The target is a glycoside hydrolase from Flavobacteriaceae: MKRTLFCIFFSVLILSCSSSKKVVSSNKSITKADKIVANALRYKGVKYKFGGTTRRGMDCSGVIYVAFGQENFSLPRVSRDMAKKGTKISLKKAQKGDLLFFKTDKNSRRINHVGLIVSTKKGQIRFIHSTTSRGVIISSLSEKYWYKSYVKATKVL

The starting binder is a nanobody, numbered sequentially rather than by an antibody scheme: QVQLQESGGGLVQAGGSLRLSCAASGRTSSISATGWFRQAPGKEREFVAAVDWNDGSTYNADSVKGRFTISRDNAKNTVSLQMNSLKPEDTAVYYCAAMVTIDGPGPYDEYWGQGTQVTVSS

All structures and verdicts on binding here are predicted, not measured.

The model suggests that A98F/G104V leaves affinity for the target far lower than before. Both positions lie in the binder's CDR3 loop, where A98 grazes target F50 and G104 grazes target Y145. The variant cannot be placed reliably on the target. Either larger side chain might crowd the loop, but their effects cannot be separated. The starting sequence remains the working design.

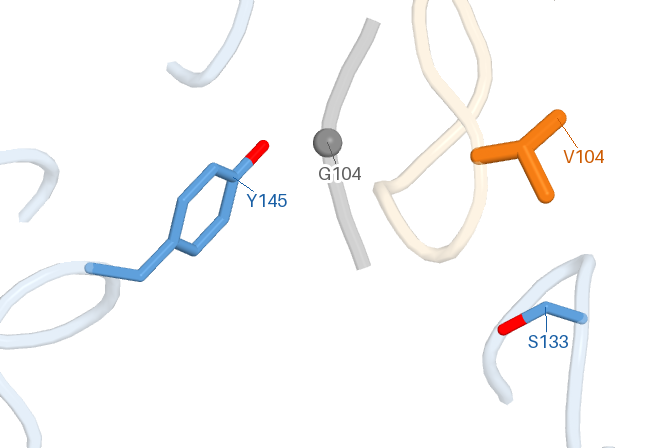
G104V laid onto the earlier pose, with the old residue in gray, the new in orange, and target S133 and Y145 in blue. In every panel, a dashed line is a polar contact in that particular model; some don't hold up in repeat predictions, and the text doesn't count them.

Once A33I/Y59L is introduced, the binder is predicted to bind far more loosely. Beforehand, A33 in CDR1 rests against target F50, while Y59 in CDR2 lies along target K49 and hydrogen-bonds to the F50 backbone. No dependable complex emerges, perhaps because isoleucine needs more room than F50 allows, and the pair is dropped.

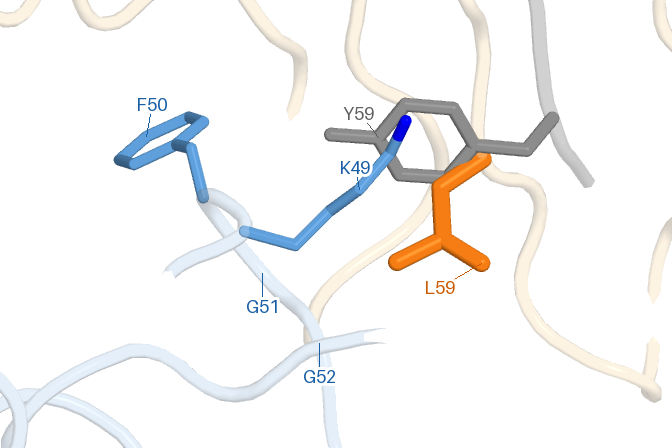
Y59L beside target K49, F50, G51 and G52.

Modeling suggests that D109W/Y111Q, versus the working design, greatly loosens binding. In CDR3, D109 sits near the like-charged target D105, and Y111 leans on target R110. Tryptophan removes the charge but adds considerable bulk, while glutamine gives up an aromatic face. The variant's placement is too uncertain to show which matters.

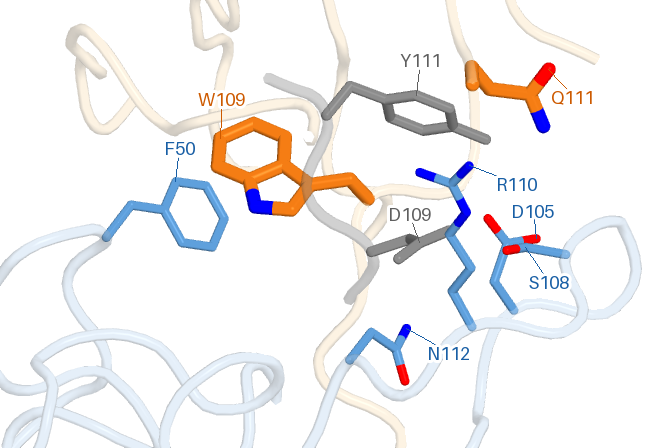
D109W/Y111Q with target F50, D105, R110 and N112.

Following G35E/G106Q, the target is expected to be bound far worse than by the working design. Binder G35 in CDR1 lightly touches target F50, and the backbone of G106 in CDR3 hydrogen-bonds to target T132. Glycine permits close approaches and unusual turns, either of which may be lost here, although no trustworthy pose is available to confirm this.

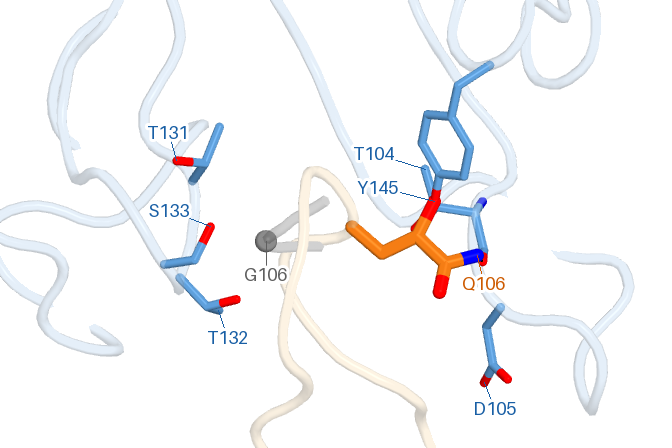
G106Q among target T104, D105, T132 and Y145.

With I102P/Y108F, the modeled binder appears to bind much less tightly. In CDR3, I102 contacts target T104 and D105, while Y108 nestles against target Y48, C60 and T132 and bonds through its backbone to target N112. Proline constrains the backbone and phenylalanine lacks the hydroxyl, but without a credible complex the cause stays open.

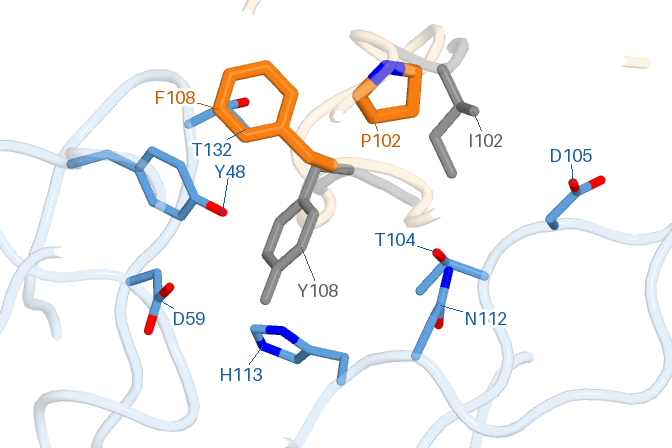
I102P/Y108F with target Y48, T104, D105, N112 and T132.

The model suggests that G35F leaves affinity far lower than before. A large ring replaces the glycine bordering target F50, and the binder no longer finds a convincing fit. This round isolates position 35 and, consistent with the earlier glutamate variant, suggests that there is little room for a side chain.

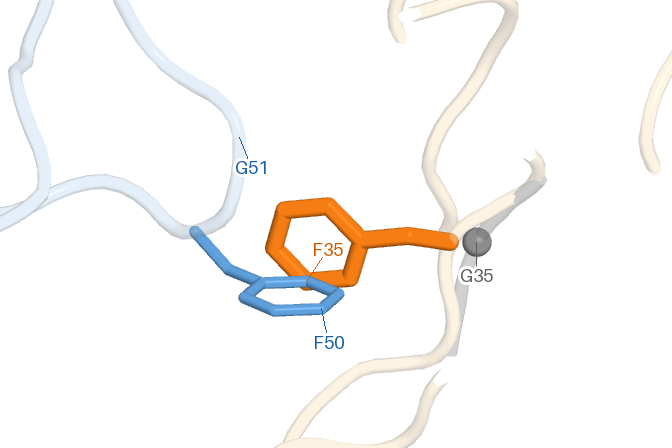
G35F laid onto the earlier pose, beside target F50 and G51.

Once Y108Q/D109S is introduced, the binder is predicted to bind more tightly, and this variant becomes the working design. Q108 gives up the ring's packing against target Y48 and C60 but keeps the T132 contact and the backbone bond to N112. S109 hydrogen-bonds to target D105, turning a likely repulsion into a favorable pairing. Binder Y111 also bonds to D105, and framework R45 meets target V78. Charge relief by a small polar residue is a plausible explanation, though neither substitution is tested alone.

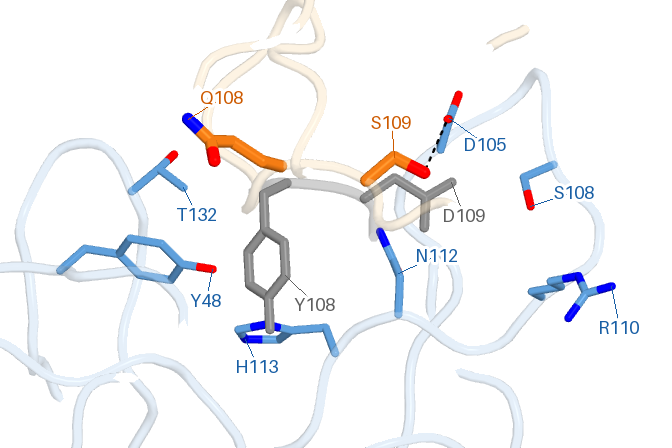
Y108Q/D109S with target Y48, D105, N112 and T132.

The modeled complex suggests that R27Y leaves binding about unchanged. R27 in CDR1 only brushes target N107, and tyrosine makes no lasting contact. Binder Q1 picks up N107, while binder R45 loses target V78. Position 27 seems peripheral, and the arginine stays.

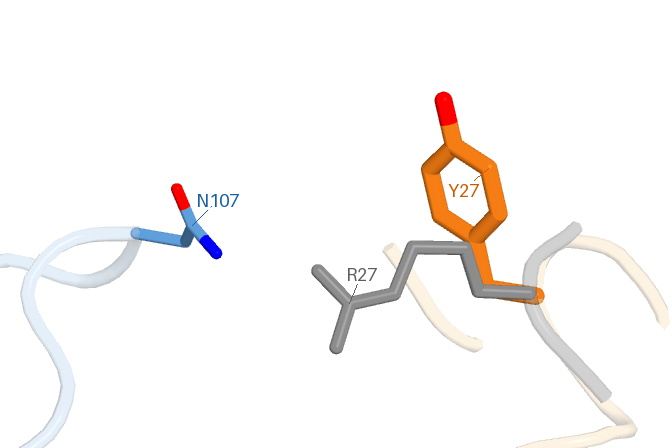
R27Y shown with target N107.

Following M99Q/P107G, the target is expected to be bound far better, and both CDR3 substitutions are carried forward. Q99 preserves methionine's packing against target Y48 and F50 and adds a hydrogen bond to Y48, as suits an amide of similar length. G107 gives up proline's contacts with target T104 and W146 and only skims T132. Next to it, binder G106 trades a backbone bond to target T132 for one to T104. The new polar contact and a freer loop may both contribute.

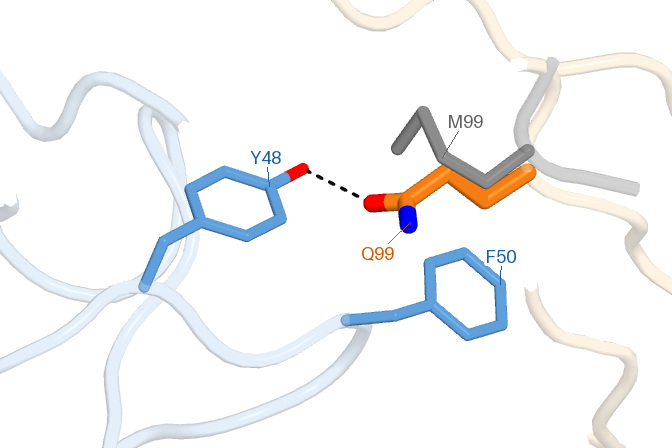
M99Q beside target Y48 and F50.

With Y59V, the binder appears in the model to bind more tightly, and valine joins the working design. It still lies against target K49 but loses the bond to the F50 backbone. Binder S57 now hydrogen-bonds to K49, which may compensate, although framework E44 approaches the like-charged target D81. Tyrosine thus seems dispensable, so the A33I/Y59L result may reflect either position 33 or leucine's different shape.

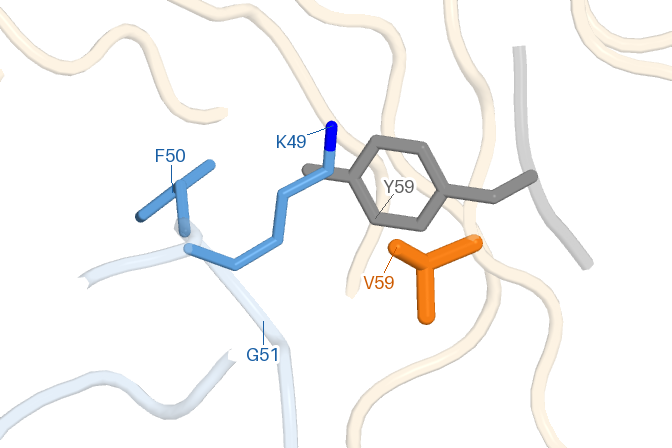
Y59V with target K49, F50 and G51.

The model suggests that V59T/P105G leaves affinity far lower than that of the working design. Threonine, valine's polar counterpart, retains only glancing contact with target K49 and its neighbors. In CDR3, glycine largely forfeits proline's packing against target Y145 and W146. Binder G106 shifts its backbone bonding from target T104 and Y145 to T132, and binder Q108 loses its bond to the target N112 backbone. Reduced nonpolar packing at both sites could account for the decline.

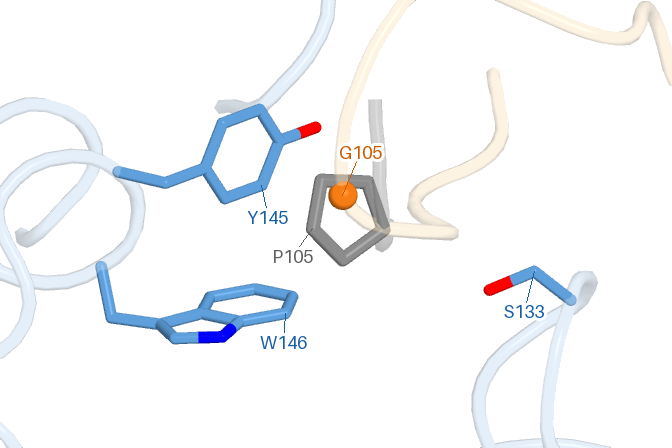
P105G near target S133, Y145 and W146.

Once T34Q/D52F is introduced, the binder is predicted to bind far more loosely. Position 34 in CDR1 scarcely reaches target F50 in either form, while F52 in CDR2 packs against target K49 more fully than aspartate did. Binder Q108 and Y111 gain hydrogen bonds, but E110 nears the like-charged target D59. In the framework, F37 loses target V78 and E44 loses its salt bridge to target K85. The local contacts do not explain the result, though these distant changes might.

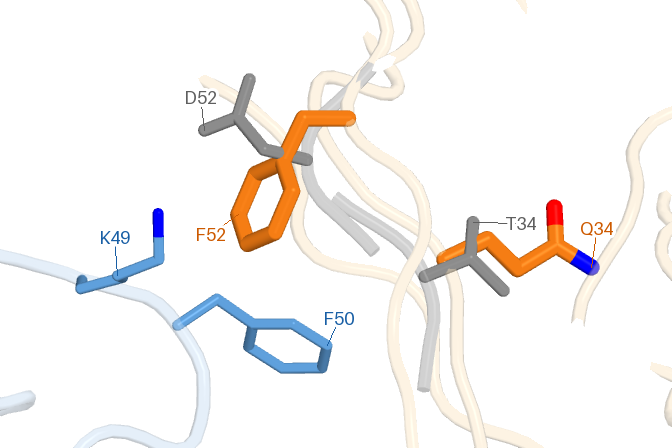
T34Q/D52F with target K49 and F50.

The modeled complex suggests that T34P/I102M, versus the working design, loosens binding. P34 stays at the fringe of target F50, and M102 keeps target D105 but loses T104. Binder Q108 bonds to target H113 in place of the N112 backbone. Branched isoleucine may fit this patch better, or proline may strain CDR1.

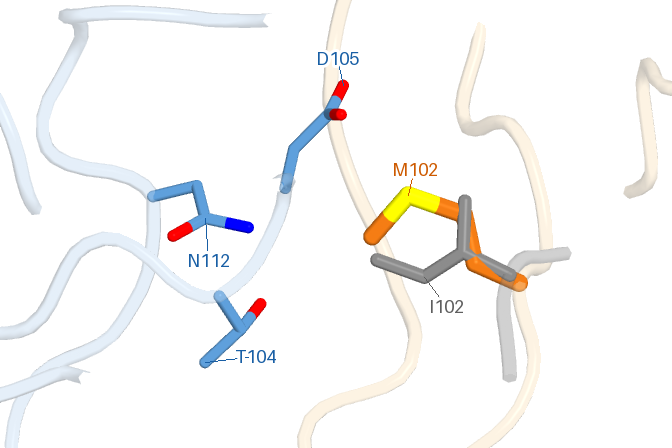
I102M beside target T104, D105 and N112.

Following D52Q/G106K, the target is expected to be bound worse than by the working design. Q52 settles against target K49. K106, where glycine offered backbone bonds to target T104 and Y145, packs against both and H113 and bonds to N112 and T132. However, binder P105 loses target W146, and binder Q108 exchanges its bond to the target N112 backbone for one to Y48. The added contacts may come at the expense of the loop's overall fit.

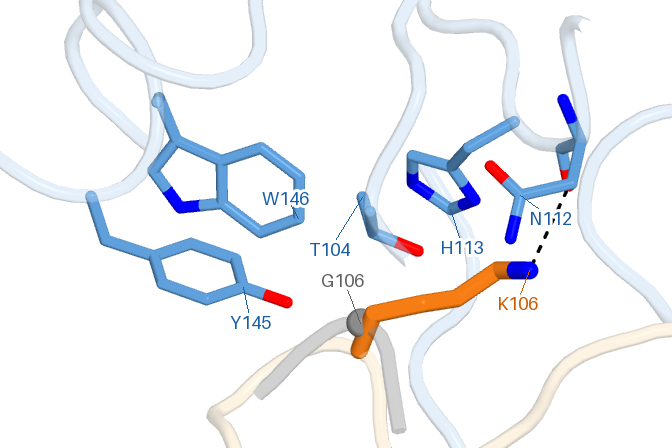
G106K among target T104, N112, H113, Y145 and W146.

With Q99D/P105F, the modeled binder appears to bind much less tightly. D99 makes the same kinds of contact with target Y48 and F50 as glutamine, while F105 keeps target Y145 but loses W146. The binder shifts, separating its A50 from target F50 and breaking the G106 backbone bonds to target T104 and Y145. Either the bulkier ring or the shorter, charged aspartate could drive this movement.

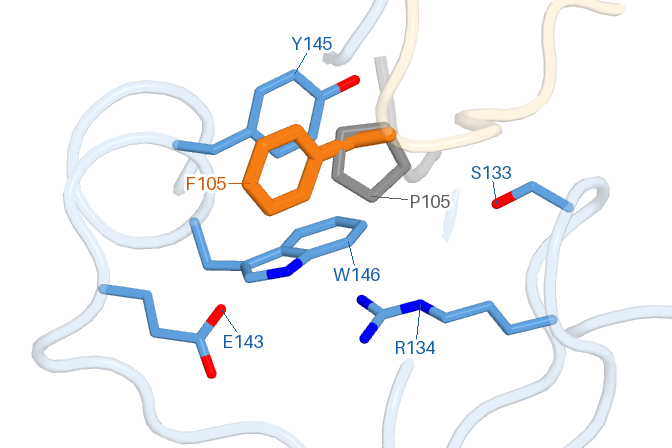
P105F with target S133, R134, E143, Y145 and W146.

The best design overall carries Y59V/M99Q/P107G/Y108Q/D109S and is predicted, with a confidently modeled interface, to bind far better than the starting nanobody: QVQLQESGGGLVQAGGSLRLSCAASGRTSSISATGWFRQAPGKEREFVAAVDWNDGSTVNADSVKGRFTISRDNAKNTVSLQMNSLKPEDTAVYYCAAQVTIDGPGGQSEYWGQGTQVTVSS

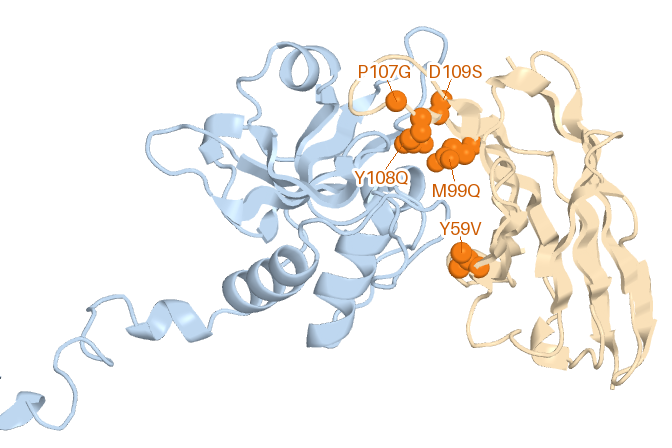
The final complex, with the target in pale blue, the binder in pale orange and the substituted side chains as orange spheres.

The predictions favor a binder that surrounds target F50 without crowding it. Binder A33, A50 and F37 supply that packing, with glycine preferred at 35, and Q99 adds a neutral amide that both packs and hydrogen-bonds to target Y48. Target K49 is well served by a compact hydrophobic residue at 59 and a hydroxyl at 57. The framework also takes part: F47 meets target G51, W112 meets target V78, and E44 and R45 form salt bridges with target K85 and D81.

In CDR3, the favored arrangement has I102 against target T104 and D105, P105 against the rings of target Y145 and W146, and glycines at 106 and 107 bonding through their backbones. Neutral polar residues follow, with Q108 engaging target N112 and S109 engaging target D105. The predictions argue most directly against bulk at 35. Less certainly, because those substitutions come in pairs, they disfavor an acid at 109, enlarging 33 or 106, and replacing I102 or P105.